# Fitting a Nanobody to Endonuclease III

A phenylalanine on a helix of endonuclease III, a DNA repair enzyme from Clostridia, lay in the middle of the site studied here. Around it were hydrophobic neighbours, accessible backbone groups and several acidic side chains. The binder was a nanobody of 112 residues. All structures were computed, and every effect was inferred by comparing predicted interfaces, without any measurement.

Target sequence: MKNKANNIIAVLEEIYPNPKCGLDWGDDPYKLLIMAILSAQCTDARVNLVSKTLFQRFPKAEDMAKAELSEIEREIHSVGLYRSKAKALKDCCARICEVYGGEVPCEMNDLLTLRGVGRKVANLLRGDIFGLGGIVADTHCIRISGRLGFSDGKDPLKTEKALSKLIPLEKQSDFCHRIVLFGREVCISRAPKCKECKLKEYCEYCKL

Starting nanobody: EVQLVESGGGLVQAGGSLRLSCVASGIGYRIKNMAWYRQPPGNERDWVATIRAKGTWYADSVKGRFTVSRDNAKNTLYLQMNSLEPEDTATYYCWDLDEKIWGQGTLVTVSS

A model of the two together, with the target as the first chain:
């Protein structure tokens, strides 16, 4: 199982040598947090577009926390689920200011107290901001790990746990970014392109 | 060519202090967002501390005892380790969060 994982990592590193987070967070932990919350059921392109004016309006967590909810809603109106996301942004930033001294916390349990932050967002932040690693168990990660035979292909937490044991800590964040790219280009949800897949020899799904 | 080279490790008594350095080299390479990891004997690498332009963060096990810092003029990352305990025994590595490169490692041994 670890040998299979190491081979898959090496192939993905060759195909996608410089995977980057699709969110243009400008090396600002506050911005990545906000954009990660907005990205639920929303494209990175849409989030990036909305974020340009959003951060001009609310450059710091304090600004977001103090804002009227309707003002936040107007700024993010074009993002799906904007009413619930606006409340999450305001409440999340209020807690950061009141409990965490205005800084995005690094520990999983602290991150999970923030409205709009589940394990997927928390792992993204821990990996990309702090270098703590973390498996971002999004739909691509769940599907592809299942197809490769690493997980059940269904449960996010089981997927996170299985991959966390197989992928070296320092490679976990980039592995997840690579899997997103791979899932969009090759191992797509419907009719995956198995004939041209460079992971074919390691894949349980292709054998079927 | 980009390289990270740690130094300052060695043998120290419990309760003692050490200061690790991680010197970066390479044309046009400047450290920015950096982390310290450590690998205890026979174990996986563990995160120790992260430094970015707007903050520092520490693992609970070292919080209050270790301080990460950098000197941009010298292109050098530091880890000040105080009140060392035997469980701090490990090879310490610096890690560039953006370029995804490891240093060579420096061994710290804390005797009881």
């Amino acid at each position: 199982m670890k040998n299979k994982a190491n081979n898959i990592i090496a192939v993905l590193e060759e195909i996608y040598p410089n995977p980057k987070c699709g969110l243009d967070w400008g090396d600002d932990p506050y911005k990545l947090l906000i954009m990660a919350i907005l990205s639920a059921q929303c494209t990175d392109a849409r989030v990036n577009l909305v974020s340009k004016t959003l951060f001009q309006r609310f450059p710091k967590a304090e600004d977001m926390a103090k804002a009227e909810l309707s003002e936040i809603e107007r700024e993010i109106h074009s993002v799906g689920l904007y009413r619930s996301k606006a409340k999450a942004l305001k409440d999340c930033c209020a807690r950061i200011c009141e409990v965490y001294g205005g800084e995005v916390p690094c520990e999983m349990n602290d991150l999970l107290t923030l409205r709009g932050v589940g394990r997927k967002v928390a792992n993204l932040l821990r990996g990309d901001i702090f270098g703590l690693g973390g498996i971002v168990a999004d739909t691509h990660c769940i599907r592809i790990s299942g197809r490769l035979g690493f997980s059940d292909g269904k449960d996010p937490l089981k997927t996170e746990k299985a991959l966390s044991k197989l992928i070296p800590l320092e490679k976990q964040s980039d592995f997840c970014h690579r899997i997103v790219l791979f899932g969009r280009e090759v191992c797509i949800s419907r009719a995956p392109k198995c004939k041209e897949c460079k992971l074919k020899e390691y894949c349980e799904y292709c054998k079927l | 060519e980009v390289q990270l080279v740690e130094s300052g490790g060695g043998l120290v008594q419990a309760g003692g202090s050490l200061r690790l350095s991680c010197v970066a080299s390479g044309i046009g390479y400047r450290i920015k967002n950096m982390a310290w990891y450590r690998q205890p004997p026979g174990n996986e690498r563990d995160w120790v501390a992260t430094i970015r332009a707007k903050g520092t963060w520490y693992a609970d096990s070292v919080k209050g005892r270790f301080t990460v810092s950098r000197d941009n003029a010298k292109n050098t990352l530091y880890l000040q380790m105080n009140s060392l305990e035997p469980e701090d025994t490990a090879t310490y590595y610096c890690w560039d969060l953006d370029e995804k490169i490891w240093g060579q490692g420096t061994l710290v041994t804390v005797s009881s």

Residues are numbered sequentially along each chain, without an antibody numbering scheme. In the starting model, the binder's T50 and W57 lay against target F130, while K32, N33 and R52 converged on target D27. Binder K100 formed a salt bridge with target D174. Each candidate was compared with its parent, the best design up to that point.

## 1. K32Y and W57Y

Together, K32Y and W57Y appeared to impair predicted binding severely. In CDR1, the binder's K32 had formed a salt bridge with target D27, which the uncharged tyrosine only grazed. In CDR2, W57 had covered target C106 and F130 and hydrogen-bonded to the backbone of V104. The smaller Y57 retained only the F130 contact. Either loss could have contributed, and the starting design remained the parent.

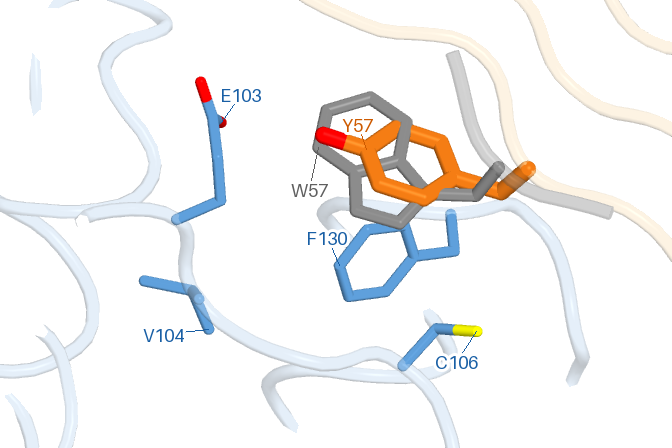
W57Y is shown with target E103, V104, C106 and F130, with the old side chain in gray, the new one in orange and target residues in blue. Here and below, any dashes link polar atoms that lie close in one sampled model; only those that persist from model to model count as bonds in the text.

## 2. L97I and E99K

With L97I and E99K, both in CDR3, the modelled association seemed to improve. Binder L97 had only brushed target I129, F130 and G131, whereas isoleucine settled against G131. Position 99 made no persistent contact with either charge, although lysine may have suited the acidic surroundings better. Elsewhere, binder R52 gained contact with target P29 and a hydrogen bond to the D27 backbone, while W47 lost its bond to the F130 backbone. The two contributions could not be separated, and both replacements were carried forward.

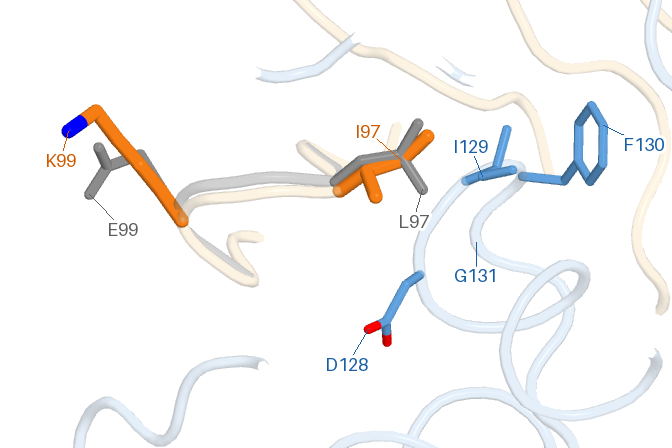
L97I and E99K are shown with target D128, I129, F130 and G131.

## 3. A59G

The A59G variant looked like neither a better nor a worse binder than the parent in the prediction. The alanine, in CDR2, had made only glancing contact with target E107, and glycine made no lasting contact. Its methyl group apparently contributed little. The parent was retained.

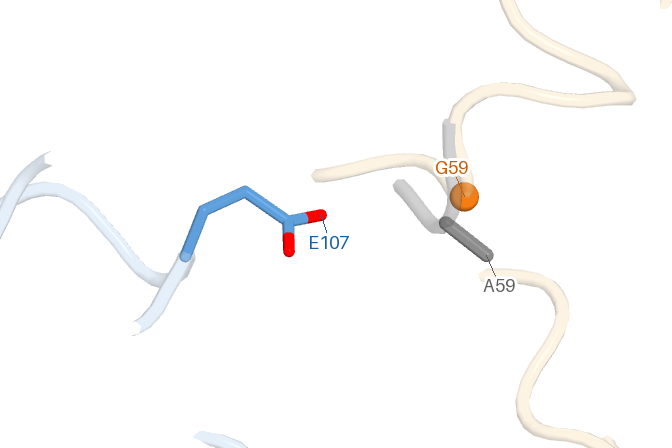
A59G is shown beside target E107.

## 4. I31L and K54N

I31L and K54N appeared to have no net effect on predicted binding. Neither isoleucine nor leucine at CDR1 position 31 engaged the target consistently. In CDR2, N54 made a hydrogen bond to target E103 that lysine had not, but binder W57 lost its bond to the V104 backbone. The gain and loss may have cancelled, and neither replacement was kept.

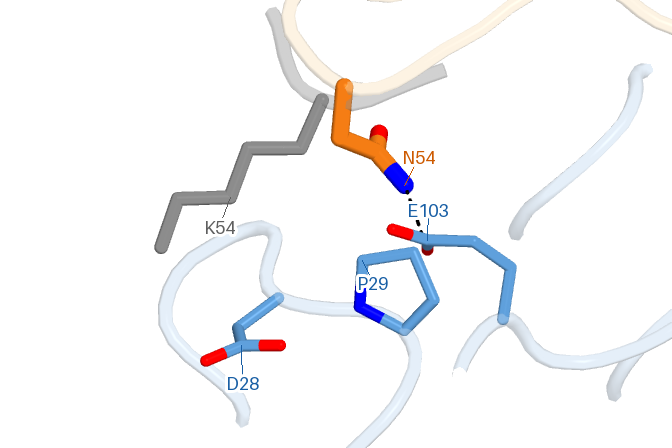
K54N is shown with target D28, P29 and E103.

## 5. T50L and R52N

With T50L and R52N in CDR2, the computed association seemed to deteriorate sharply. In the parent, T50 had rested on target F130 and hydrogen-bonded to its backbone. R52 had formed a salt bridge with D27, bonded to the backbones of D27 and I129, and lain against W25, P29 and I129. Asparagine lacks the reach and charge for such a network, and leucine has no hydroxyl. The candidate could not be placed reliably on the target, however, so these explanations remained conjecture. It was discarded.

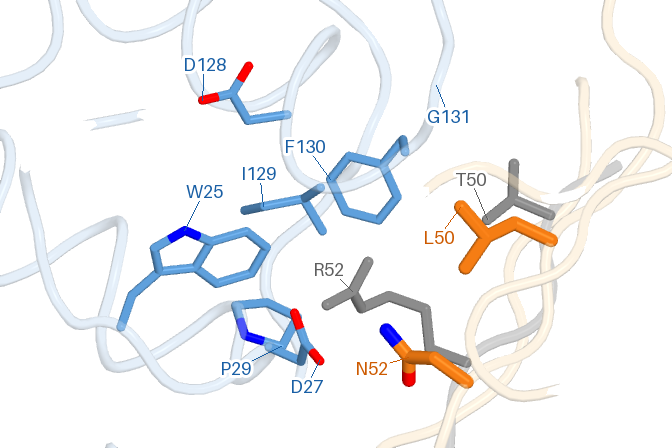
R52N and T50L are shown with target W25, D27, P29, D128, I129, F130 and G131.

## 6. R52I and T56R

The variant carrying R52I and T56R in CDR2 looked like a weaker predicted binder than the parent. Isoleucine at 52 made nonpolar contact with target I129 and F130 but gave up the arginine's salt bridge and backbone hydrogen bonds. Position 56 stayed clear of the target before and after. Loss of the polar network was the likelier cause, and an arginine at 56 did not restore it. The parent stood.

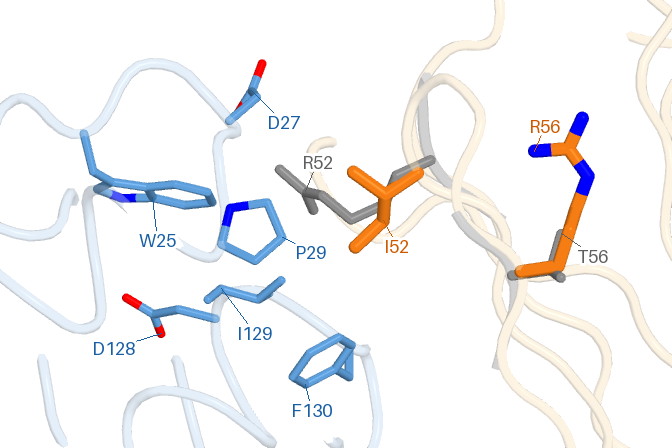
R52I and T56R are shown with target W25, D27, P29, D128, I129 and F130.

## 7. T50I and K54S

T50I and K54S appeared to improve binding in the model. Isoleucine surrendered the threonine's hydrogen bond to the target F130 backbone, but kept contact with that residue and extended to L132. S54 lightly touched target P29 and E103, where lysine had made no stable contact. Binder D60 also ceased to lie near the like-charged target E107, although R52 lost contact with W25 and K100 sat less closely against D174. Fuller hydrophobic coverage was a plausible source of the gain, but the pair did not isolate it. Both replacements entered the parent.

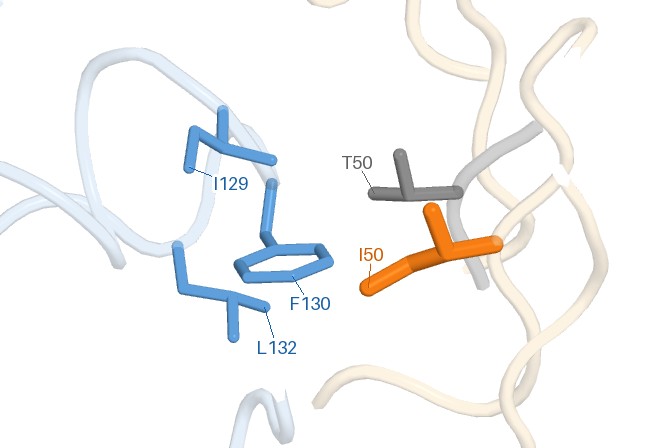
T50I is shown with target I129, F130 and L132.

## 8. I50V and S54Y

With I50V and S54Y, the predicted association seemed to deteriorate greatly. Valine, one carbon shorter than isoleucine, still met target F130 but no longer reached L132. The bulky Y54 pressed against target D27, D28 and P29, while binder R52 lost its P29 contact and its bond to the D27 backbone, suggesting that the ring had crowded the arginine. Binder D60 again approached target E107, and W102 gained contact with E170. The candidate was rejected.

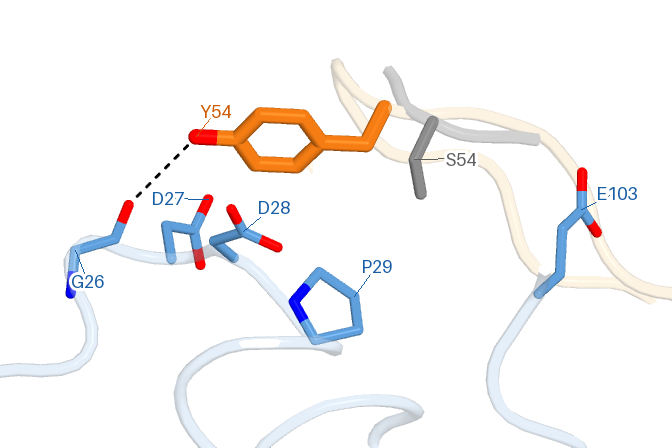
S54Y is shown with target G26, D27, D28, P29 and E103.

## 9. A35V

The A35V variant looked like a better binder than the parent, as modelled. Alanine at this CDR1 position had made no regular contact, and valine just reached target F130 and G131. Binder I50 additionally came to rest against target C106. Because the replacement was made alone, the gain could be assigned to it, probably through filling a small space and adjusting the neighbouring side chains. V35 was carried forward.

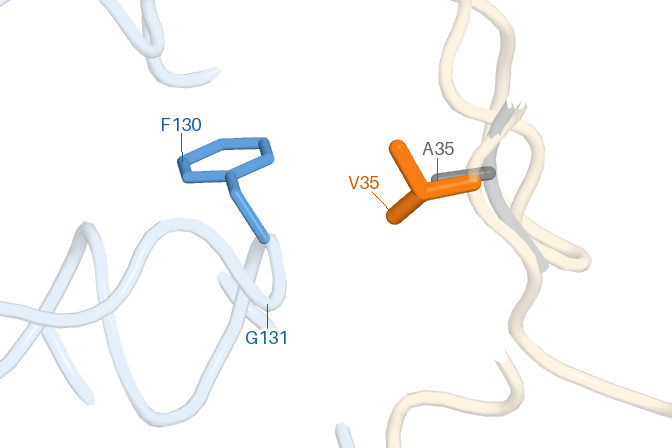
A35V is shown with target F130 and G131.

## 10. V35M and R52K

V35M and R52K appeared to impair predicted binding drastically, and no dependable arrangement of the complex emerged. Methionine may have been too long for the space that V35 occupied beside target F130 and G131. Lysine preserved the charge at 52 but lacked the broad guanidinium group with which arginine had bonded to target D27 and I129. Neither explanation could be confirmed, and the parent was kept.

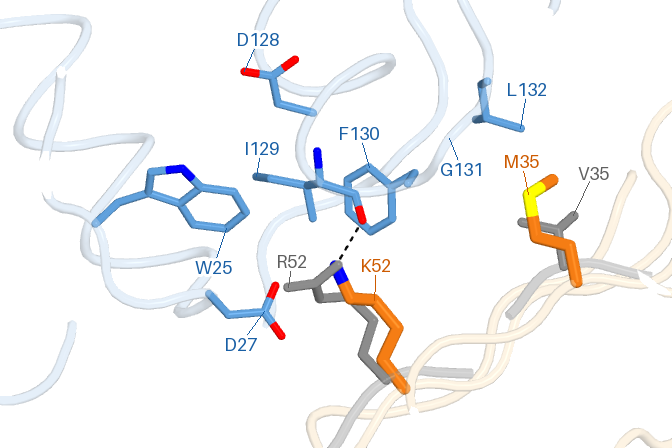
R52K and V35M are shown with target W25, D27, D128, I129, F130, G131 and L132.

## 11. R52K and W57F

With R52K and W57F, the modelled association seemed to deteriorate steeply. K52 kept the hydrogen bond to the target I129 backbone but no longer engaged D27 or P29. Binder K32 and N33 lost their bonds to D27 as well, suggesting that arginine had helped organize this corner. F57 still covered target C106 and F130 but, lacking the indole NH, could not bond to V104. New contacts from framework Y37 to target L132 and L169 did not compensate, and the candidate was set aside.

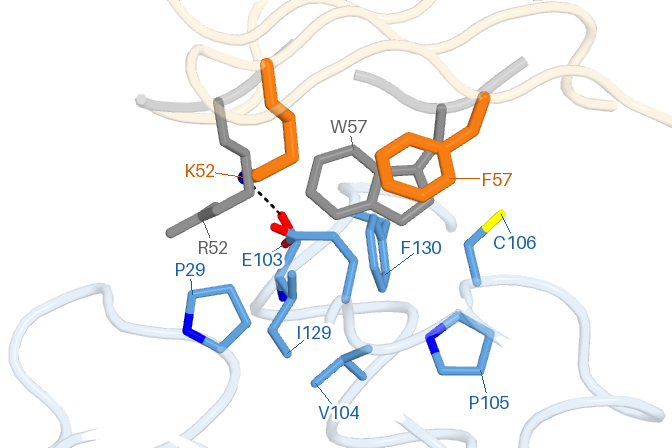
R52K and W57F are shown with target P29, E103, V104, P105, C106, I129 and F130.

## 12. I50T

The I50T variant looked like a poorer binder than the parent in the computation. Threonine recovered its hydrogen bond to the target F130 backbone but lost the isoleucine's contacts with C106 and L132. Among other shifts, binder W57 lost its bond to target V104, and D60 moved near E107. This single reversion indicated that position 50 gained more from a well-fitted hydrophobic group than from the hydrogen bond. I50 was retained.

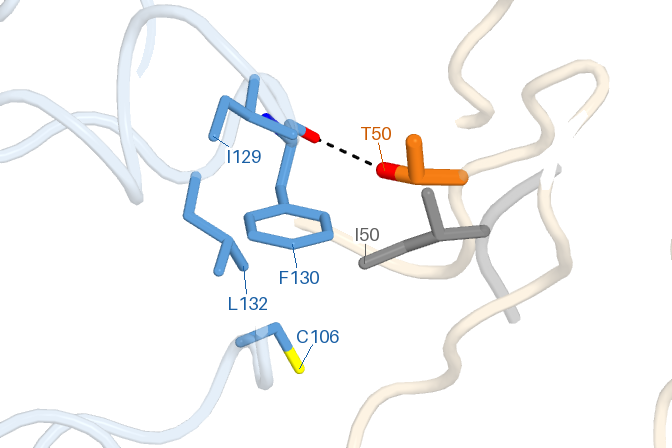
I50T is shown with target C106, I129, F130 and L132.

## 13. V35T and W57K

V35T and W57K appeared to impair predicted binding. T35 hydrogen-bonded to the backbone of target F130, which valine had merely skimmed. K57 preserved the tryptophan's interactions with target V104, C106 and F130, and added contact with P105 and a salt bridge to E103. Binder R52 exchanged its P29 contact for one with F130. These contacts did not explain the decline, although stripping water from the new polar groups may have been costly. The parent was unchanged.

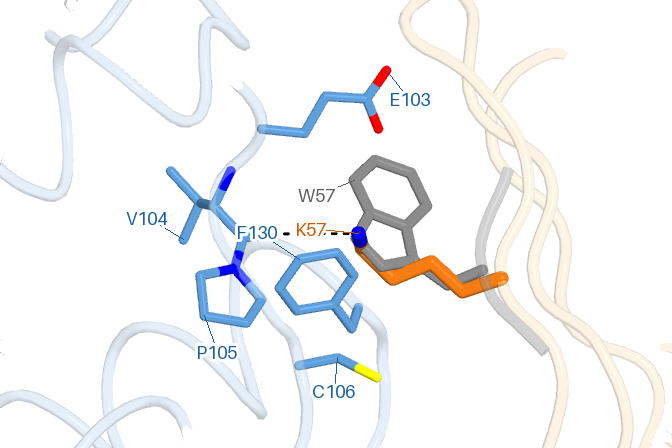
W57K is shown with target E103, V104, P105, C106 and F130.

## 14. I50L and R52K

With I50L and R52K, the computed association seemed to deteriorate substantially. Leucine, which branches farther from the backbone than isoleucine, met target F130 but missed C106 and L132. K52 again kept only its bond to the I129 backbone, and binder K32 and N33 again released target D27. The recurrence with a different partner replacement pointed to R52K as the cause of that disruption. Binder W57 also lost its bond to target V104, while D60 gained a backbone hydrogen bond to E107 but brought like charges together. Neither replacement was adopted.

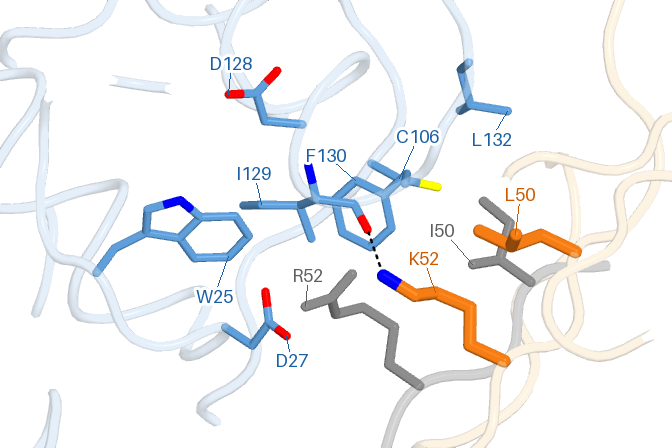
R52K and I50L are shown with target W25, D27, C106, D128, I129, F130 and L132.

## 15. I50H and K100Y

The variant with I50H and K100Y looked like a much worse predicted binder than the parent, and its position on the target was uncertain. Histidine put a polar ring where isoleucine had fitted among target C106, F130 and L132. In CDR3, tyrosine removed the charge that had paired K100 with target D174. Either change could have been responsible, and the parent was retained.

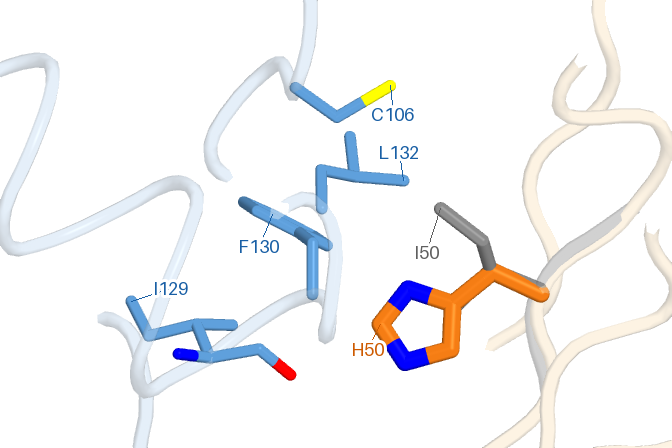
I50H is shown with target C106, I129, F130 and L132, with the variant superimposed on the parent's pose.

## What the predictions favored

The best design was candidate 9, which carried A35V, T50I, K54S, L97I and E99K. Its interface was modelled with confidence, and its predicted binding was far better than that of the starting nanobody.

Final nanobody: EVQLVESGGGLVQAGGSLRLSCVASGIGYRIKNMVWYRQPPGNERDWVAIIRASGTWYADSVKGRFTVSRDNAKNTLYLQMNSLEPEDTATYYCWDIDKKIWGQGTLVTVSS

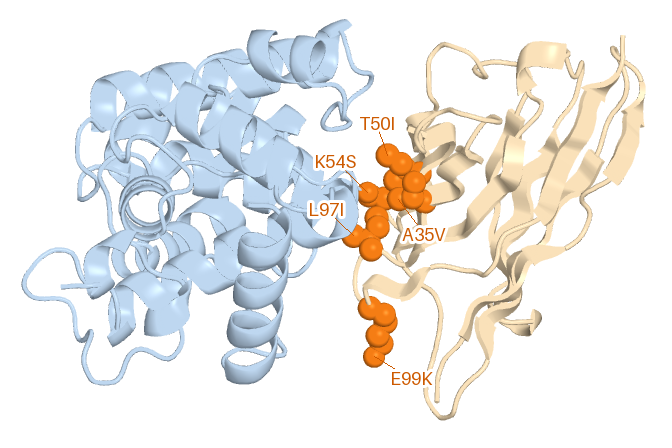
The final complex is shown with the target in pale blue, the binder in pale orange and side chains that differ from the start as orange spheres.

Over target C106, F130 and L132, the predictions favored closely fitted hydrophobic side chains: isoleucine at binder position 50, valine at 35, and tryptophans at 57 and framework position 47. I97 adjoined this patch at G131, though it was adopted only together with K99. At target D27, the models favored arginine at 52, supported by K32 and N33, while K100 paired with target D174. Position 54 accommodated small polar residues.

The changes to avoid were substitutes for R52, even lysine, smaller residues at 57, and polar or differently shaped residues at 50. Bulk at 35 or 54 and loss of charge at 32 or 100 were also suspect. Most of these were tested only in pairs, so their individual costs remained uncertain. Added polar bonds did not by themselves improve a candidate, and the predictions favored preserving the network at D27 while filling the space around F130.